# A nanobody against a gamma-butyrobetaine hydroxylase-like domain

A glutamine lies on a strand of the target, shortly before the chain turns into a glycine-containing loop. Its amide can both donate and accept hydrogen bonds, while its short hydrocarbon stem offers a surface for packing. It belongs to a gamma-butyrobetaine hydroxylase-like N-terminal domain-containing protein from Ignavibacteriota, and the binder is a 122-residue nanobody.

Target sequence: MKPVQIRVIDKKKLFIKWDDETESEIGLEKLRKRCPCATCLAEREKQSKSYIPILNENEVKIININQVGNYAITVTWKDGHNTGIYEYPFLKKLADEK

Starting nanobody: QVQLAESGGGLVQAGGSLRLSCAASGRTSSLRNMGWFRQAPGKERDFVAGITLSDGRKYYADSVKGRFTITRDNYKNTLYLQMDSLKPEDTAVYYCKGLGYDSSEDVWDFVWGQGTLVTVSS

Folding the sequences together gives this model.
């Protein structure tokens, strides 16, 4: 499945309409906290399992989205972070998690 | 509201060349990315080449590197795909794809053209 439209809703959620007419929503804090780039993964591995990251407004505001091939998007956050490549199956997985 | 229209497809012998065009019309100032995809009969659409409009960075699928060149004419809002050293495996419908952004609604739209057929005979 591939996205046909992506929208930010209420400054809190990423909405994705897929080409099979299904839809997904992902909280922006979750999207940022689950960033799949190597730097973010390394940071999470260094932290205790009880650590709860506090994200400021610039870390959870999207200012741009770019496509990567036919399989992923990158997200540019207002704080300048843009190194995460969110593959479409991963986005769907995040949306399906509680 | 961006419309994309492909042209330049046709029949060509292996080793030959074609140049595809994709004319963008409507709200073209919203475009952020453009690219080419292709679909062989019975297969999914595959990425061929793309360009980021802000900095001109280009991306190619491994299967076309060195043979295909993506370019853009900013003044005409037209995307090109120069295809050289064509092989029968390149036979497909070629689609132009765009990614538009409307900042007033925080909406990114993925837009497709209707496609142009390229047939490469052996």
């Amino acid at each position: 499945m591939k996205p046909v439209q992506i929208r930010v809703i209420d400054k809190k959620k990423l909405f994705i309409k897929w080409d099979d007419e299904t839809e997904s929503e992902i909280g922006l804090e979750k999207l940022r906290k689950r960033c799949p780039c190597a730097t973010c993964l390394a940071e999470r591995e260094k932290q205790s399992k009880s650590y709860i990251p506090i994200l400021n407004e610039n870390e959870v505001k999207i200012i741009n989205i770019n496509q990567v091939g036919n399989y992923a998007i990158t997200v540019t956050w207002k704080d300048g972070h843009n190194t995460g490549i969110y593959e479409y199956p991963f986005l769907k997985k995040l949306a399906d998690e509680k | 509201q961006v419309q994309l229209a492909e042209s330049g497809g046709g029949l060509v012998q292996a080793g030959g060349s074609l140049r595809l065009s994709c004319a963008a019309s409507g709200r073209t100032s919203s475009l952020r990315n453009m690219g080419w995809f292709r679909q062989a009969p019975g297969k999914e659409r595959d990425f061929v080449a793309g360009i980021t409009l802000s900095d001109g960075r280009k991306y190619y699928a491994d299967s076309v590197k060195g043979r295909f060149t993506i370019t853009r004419d900013n003044y005409k809002n037209t995307l090109y795909l120069q295809m050289d050293s064509l092989k029968p495996e390149d036979t497909a419908v070629y689609y132009c794809k765009g990614l538009g952004y409307d900042s007033s609604e925080d909406v990114w739209d993925f837009v497709w053209g209707q496609g142009t057929l390229v047939t490469v005979s052996s």

The glutamine is target Q67. Numbering runs sequentially along each chain and follows no antibody scheme. All structures and effects described here come from prediction and may not reflect real binding. Every replacement is in the binder, and each mutant is built from and compared with the baseline, the best design up to that point.

## CDR1 and the end of CDR3

The first mutant carries F110L, in CDR3. The starting nanobody has no reliable modelled position on the target, so F110 has no known partners. Computed binding goes down. The leucine mutant is no more clearly placed, leaving no contacts to explain the difference.

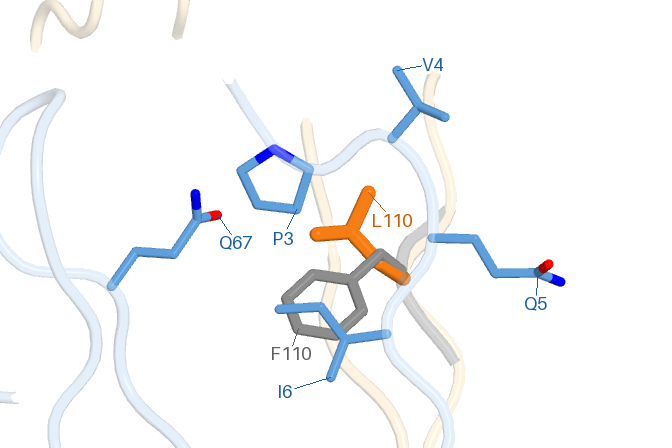
F110L near target P3, V4, I6 and Q67, with the old binder laid onto the new pose, the old side chain gray, the new one orange and target residues blue. The close-ups each come from a single predicted structure, whose polar contacts are dashed; a bond that most other predictions lack is treated as absent in the text.

N33Q lengthens a CDR1 side chain, likewise without known partners, by one methylene. The result is a large predicted gain, and this mutant becomes the baseline. The complex now has a defined arrangement, in which Q33 rests against target N66 and Q67 and hydrogen-bonds to the Q67 backbone. The extra length may let the amide meet that strand more comfortably.

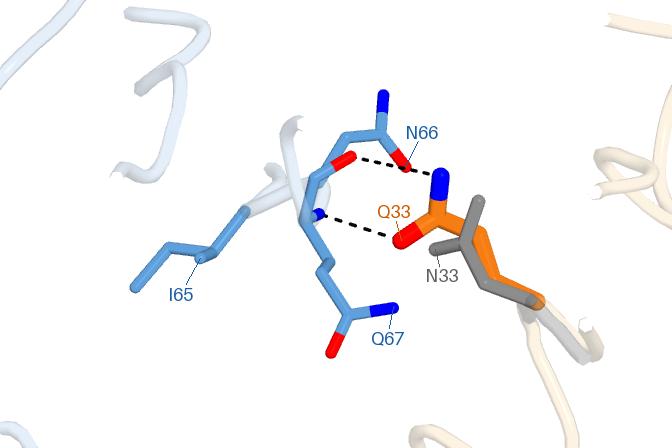
N33Q beside target I65, N66 and Q67.

F110N puts an amide in place of a ring that, in this baseline, covers target P3, V4 and I6 while its main chain bonds to that of V4. Computed binding falls sharply. N110 forms hydrogen bonds to target Q67 and the P3 backbone, but the packing and the V4 bond are gone. Binder L99 also moves from target N66 to Q67, and binder K97 stops packing against Q67. The new polar bonds are probably poor compensation for uncovering a hydrophobic patch.

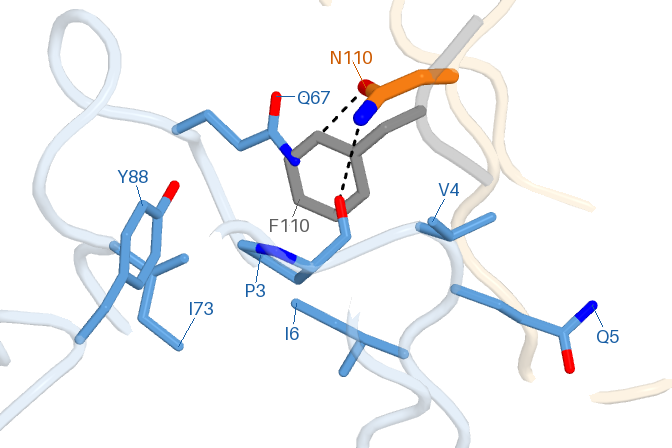
F110N among target P3, V4, I6 and Q67.

The next mutant combines Q33A, G100H, E105T and D109R. Q33 holds target N66 and Q67, G100 has no lasting partner, E105 grazes target R7 and V8, and D109 hydrogen-bonds to target Q5. The set is predicted to be very damaging, and the model no longer places the nanobody with confidence. Losing the Q33 amide is a plausible cause, though its effect cannot be separated from the others.

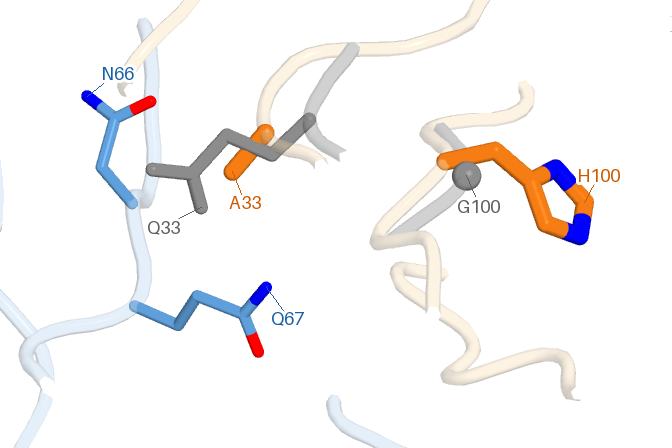
Q33A and G100H, with target N66 and Q67.

## CDR3 between two target strands

L99F enlarges a leucine that leans on target N66. A large predicted loss follows. F99 spreads over target I65, N66 and Q67, and binder F110 reaches Q67 too. Farther away, however, binder R45 loses its backbone hydrogen bond to target N70, and binder D106 its packing on target V8. The ring may wedge the partners apart, enriching one spot at the expense of the rest.

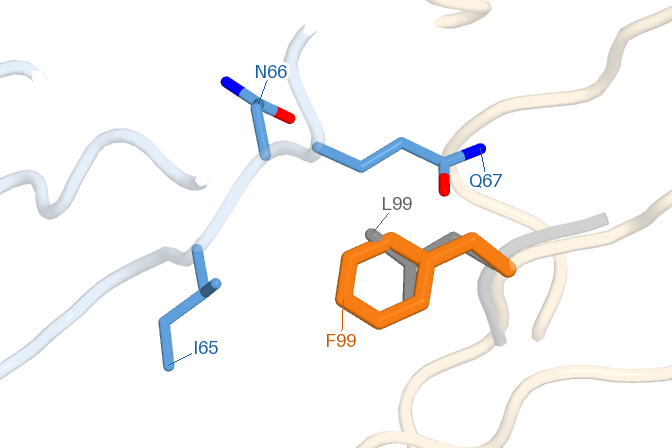
L99F beside target I65, N66 and Q67.

V107P replaces a valine lying across target Q5 and R7. Computed binding drops steeply, and no dependable pose remains. In the baseline, the neighbouring D106 and W108 bond main chain to main chain with target V8 and I6, like a strand joining a sheet. Proline restricts backbone angles and lacks an amide hydrogen, so it probably disturbs this pairing.

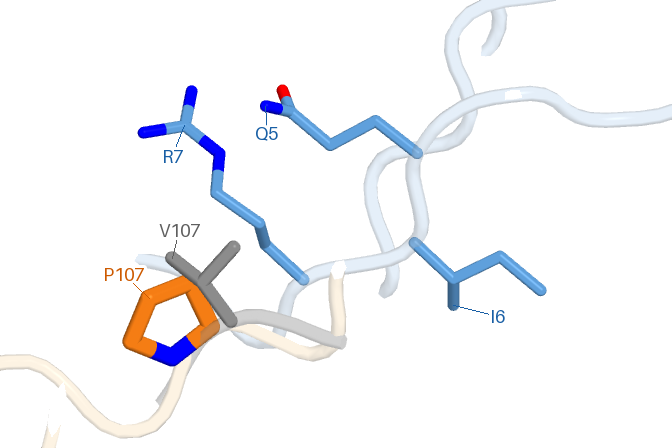
V107P near target Q5, I6 and R7.

Q33A, K97E, W108P and F110V come together. Q33 contacts target N66 and Q67, K97 bonds to and rests on Q67, and F110 covers target P3, V4 and I6. W108, besides its backbone bond, nestles among target I6, V8, I62, N64 and I65. The predicted loss is large, and the mutant has no settled position. Removing both aromatic rings and putting proline in the paired strand could each be costly, but the blame cannot be divided.

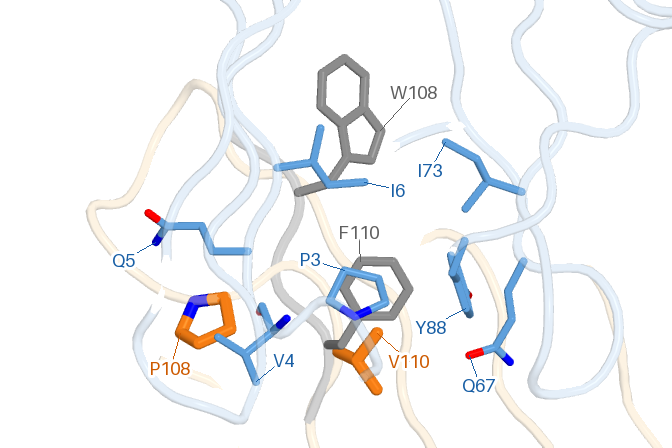
W108P and F110V near target P3, V4, I6 and Q67, with the mutant laid onto the earlier design's pose.

E105G removes a side chain that only brushes target R7 and V8. The replacement is predicted to be strongly damaging. G105 remains at the same fringe, so the contacts do not explain the result. Glycine may loosen the loop, or the missing negative charge may weaken attraction to R7.

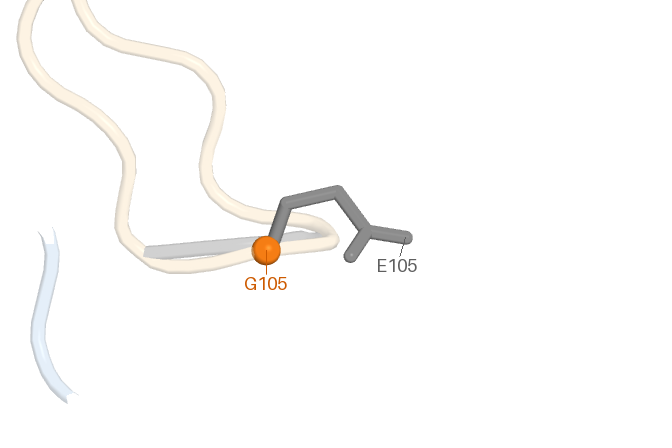
E105G, with no target residue close enough to be drawn.

D109G strips away the aspartate that hydrogen-bonds to target Q5. Computed binding goes down. G109 merely grazes target V4, although binder K97 gains a bond to target N70, and binder L99 and F110 gain packing on Q67. These additions apparently do not repay the lost Q5 bond or the greater backbone freedom.

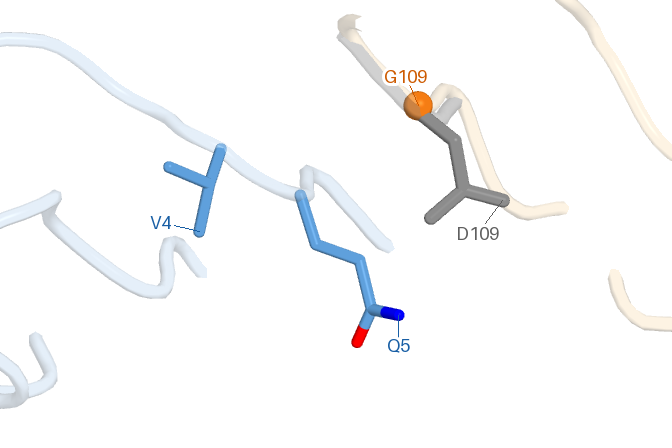
D109G beside target V4 and Q5.

D106E extends an acidic residue that sits against target V8 and pairs with its backbone. The change is predicted to be tolerated, with binding about level, and the baseline keeps D106. Glutamate preserves both interactions, which suggests that the main chain matters more here than the exact side-chain length.

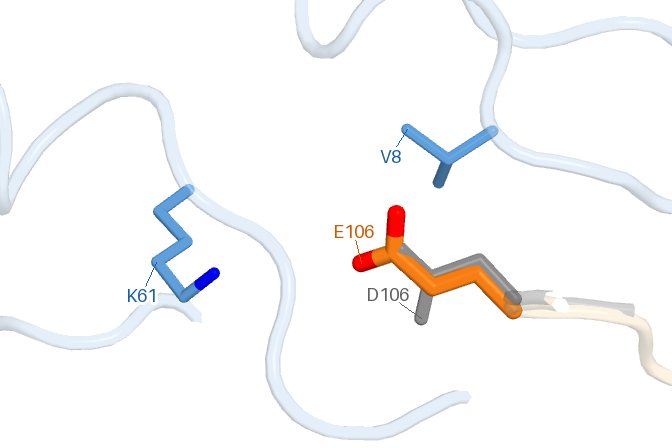
D106E with target V8 and K61.

Another mutant carries K97V, E105Y, V107Y and F110L. The old residues respectively bond to target Q67, skim R7 and V8, lie over Q5 and R7, and cover P3, V4 and I6. Computed binding falls a long way, and the placement becomes uncertain. Two bulky tyrosines might crowd the strand while the smaller residues give up contacts, but no single cause is isolated.

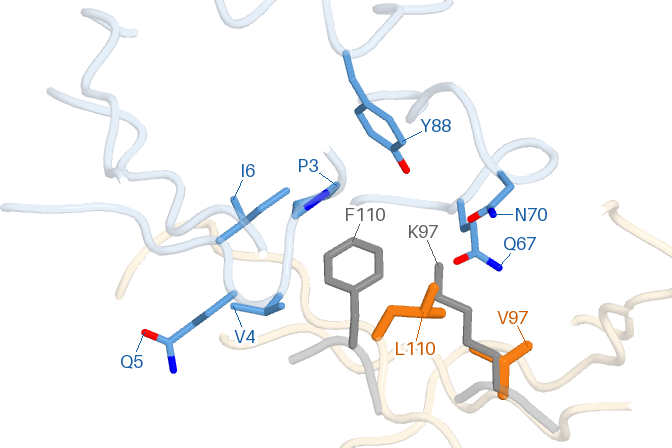
F110L and K97V near target P3, V4, I6, Q67 and N70, with the mutant laid onto the earlier design's pose.

Q33N, E105Y, V107T and W108N alter both loops. Q33 meets target N66 and Q67, E105 and V107 flank target R7, and W108 fills the space between target I6 and I65. This brings a heavy predicted loss, with no trustworthy pose. Asparagine cannot supply the broad nonpolar face of tryptophan, which is one possible reason among several.

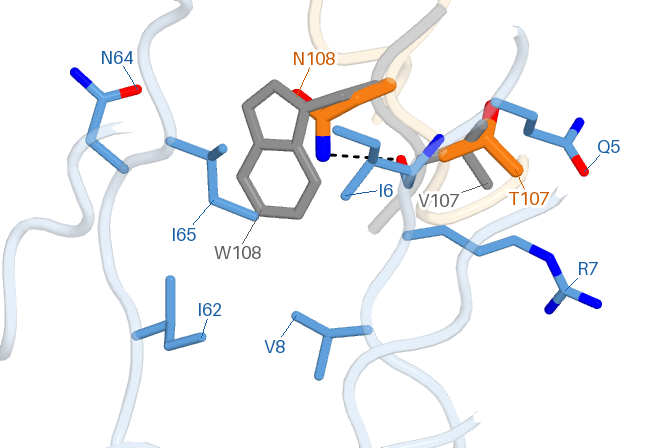
W108N and V107T near target Q5, I6, R7, V8, I62 and I65.

## Around target Q67 and Q5

Q33N returns alongside K97L, E105Q and D109N. In the baseline, Q33 and K97 both bond to target Q67, E105 is loosely beside R7, and D109 bonds to Q5. The combination is predicted to be highly damaging. N33 now bonds to target N66 and the I65 backbone, L97 touches Q67 without a hydrogen bond, Q105 stays peripheral, and N109 keeps the Q5 bond.

The framework contacts also rearrange. Binder F37 leaves target G69 and N70 for Q67, and the backbone bond from binder R45 to N70 disappears, while binder E44 and D46 find bonds to target Y71 and N70. Giving up the hydrogen bonds to Q67 may let the nanobody slip, though the lost charges could also contribute.

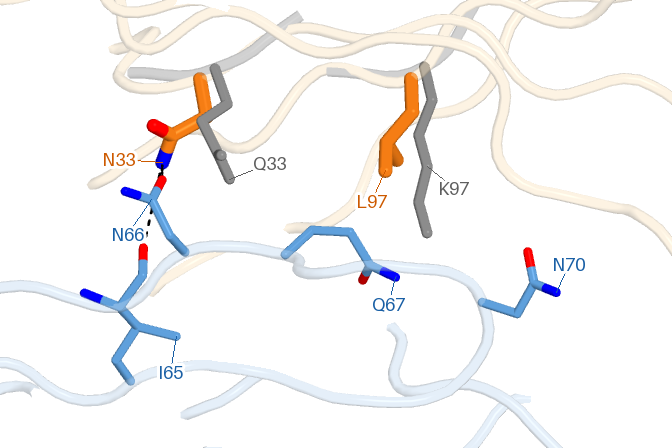
Q33N and K97L with target I65, N66, Q67 and N70.

F110I exchanges the ring over target P3, V4 and I6 for a branched aliphatic group. Computed binding goes down greatly. I110 retains the backbone bond and packing with V4 but misses P3 and I6, and binder K97 no longer rests on target Q67. Since leucine and asparagine also bring predicted losses here, the patch seems to need the breadth of the ring as well as its hydrophobicity.

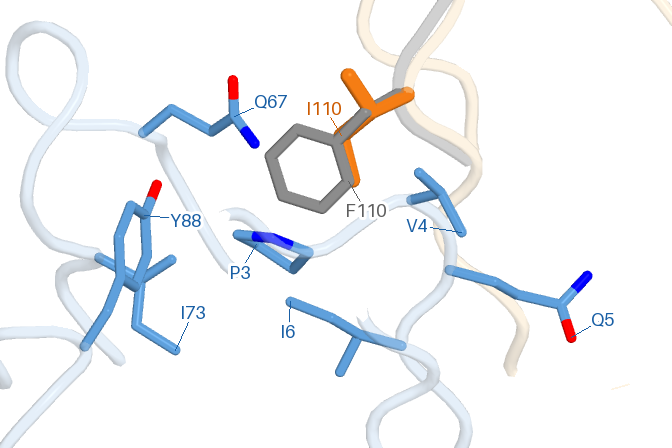
F110I among target P3, V4, I6 and Q67.

K97Q neutralizes the lysine that packs against and hydrogen-bonds to target Q67. It is predicted to be advantageous and is carried forward with N33Q in the new baseline. Q97 keeps the hydrogen bond without the packing, and binder F110 now touches Q67. A neutral amide probably costs less to bury than a charged amine, and the shorter chain may leave room for the ring.

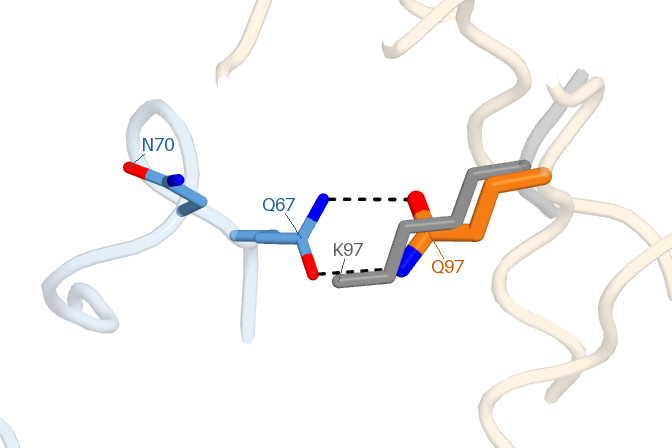
K97Q beside target Q67 and N70.

Q33G, L99V, V107A and D109F are then applied together. Q33 and L99 lie against target N66, with Q33 also bonding to the Q67 backbone, while V107 spans target Q5 and R7 and D109 bonds to Q5. The predicted loss is severe, and the nanobody shifts. G33 and V99 hardly reach the target, A107 keeps only R7, and F109 finds no stable partner. Binder F37 and R45 release the target loop at G69 and N70, as binder D46 and F47 make new contacts around V68 and N70. Trimming several side chains probably leaves too little to hold the original fit.

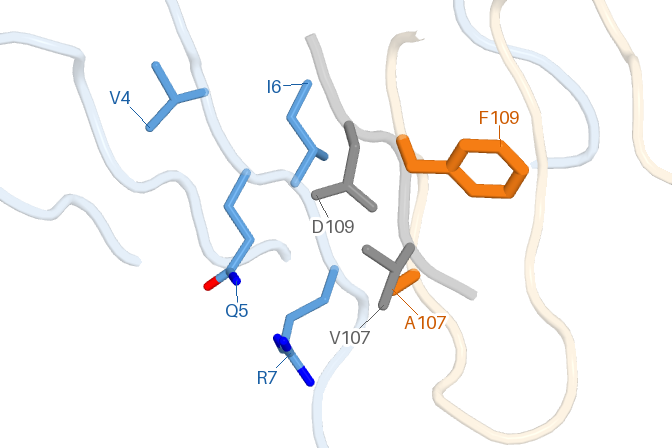
V107A and D109F near target V4, Q5, I6 and R7.

The mutant with Q33N, Q97K, G100Y and D109M changes two glutamines bonded to target Q67, a glycine without steady partners, and the aspartate bonded to target Q5. Computed binding declines sharply. N33 reaches N66 and the Q67 backbone, so asparagine is able to make these contacts. K97 only skims Q67, Y100 stays unengaged, and M109 touches Q5 without bonding. Binder L99 gains contact with Q67, but binder D106 and W108 both let go of target V8. That end of the paired strand appears to peel away, for reasons that cannot be assigned to one replacement.

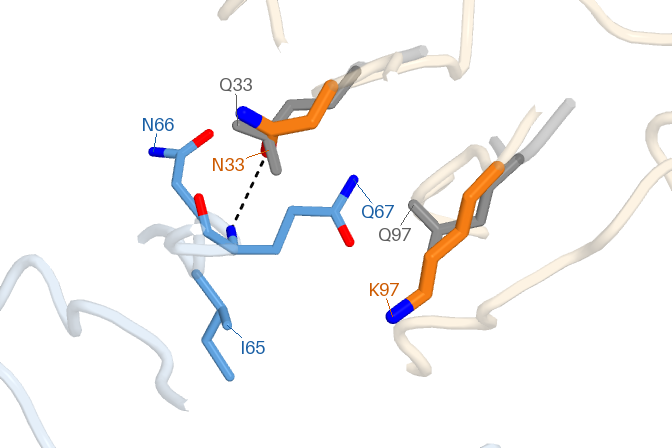
Q33N and Q97K with target I65, N66 and Q67.

L31I in CDR1 and T52F in CDR2 accompany G100P and D109N in CDR3. Of the old residues, only D109 has a steady partner, target Q5. Computed binding goes up, and the whole set is kept. F52 settles against target N66 and N109 preserves the Q5 bond, while I31 and P100 make no lasting contact. The added ring may extend the interface and proline may stiffen the loop, but no mutant tests either alone.

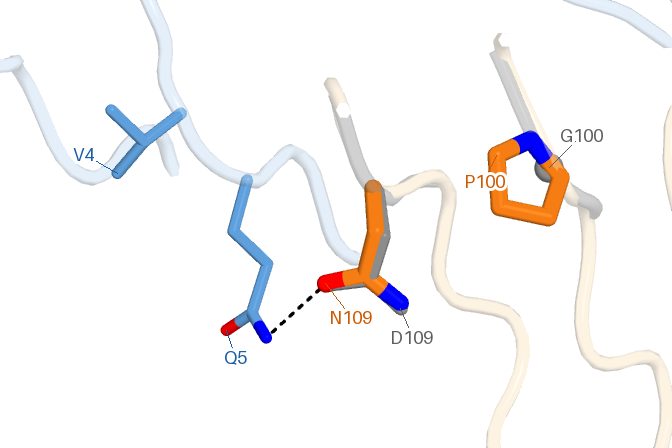
D109N and G100P, with target V4 and Q5.

## The assembled interface

This mutant is the best design overall, carrying L31I, N33Q, T52F, K97Q, G100P and D109N. Its predicted binding is far better than that of the starting nanobody, and its interface is modelled with confidence.

Final nanobody: QVQLAESGGGLVQAGGSLRLSCAASGRTSSIRQMGWFRQAPGKERDFVAGIFLSDGRKYYADSVKGRFTITRDNYKNTLYLQMDSLKPEDTAVYYCQGLPYDSSEDVWNFVWGQGTLVTVSS

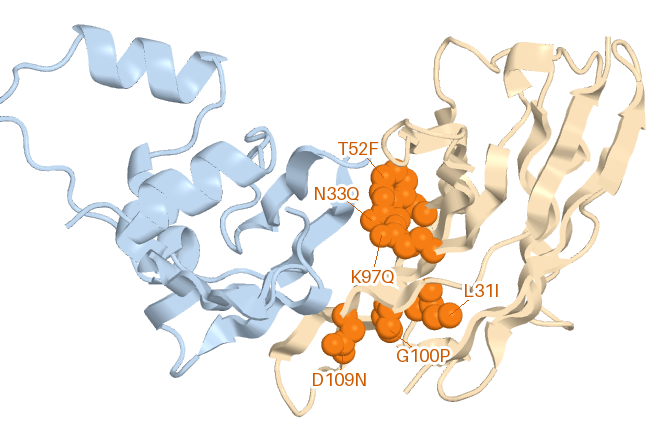
The whole final complex, with the target pale blue, the binder pale orange and side chains that differ from the start as orange spheres.

Along the target's N-terminal strand, the predictions favor an extended CDR3 whose main chain at 106, 108 and 110 pairs with target V8, I6 and V4. Binder F110 supplies a broad ring for target P3, V4, I6 and Q67. Binder W108 packs among target I6, I62, N64 and I65 and hydrogen-bonds to N64, although it is never replaced alone. Either acidic residue suits position 106, valine suits 107, and 109 appears to need a small polar side chain that bonds to target Q5. Binder E105 forms a salt bridge with target R7 in the final model, which makes its charge worth keeping.

On the other strand, the predictions favor glutamines at binder 33 and 97, bonding to target Q67. Binder L99 and F52 lie against target N66, while framework residues F37, R45 and F47 hold the target loop at G69 and N70. The predictions disfavor proline within the paired strand, glycine at 105 or 109, a smaller residue at 110, and bulk at 99 that adds local contact at the expense of the wider fit.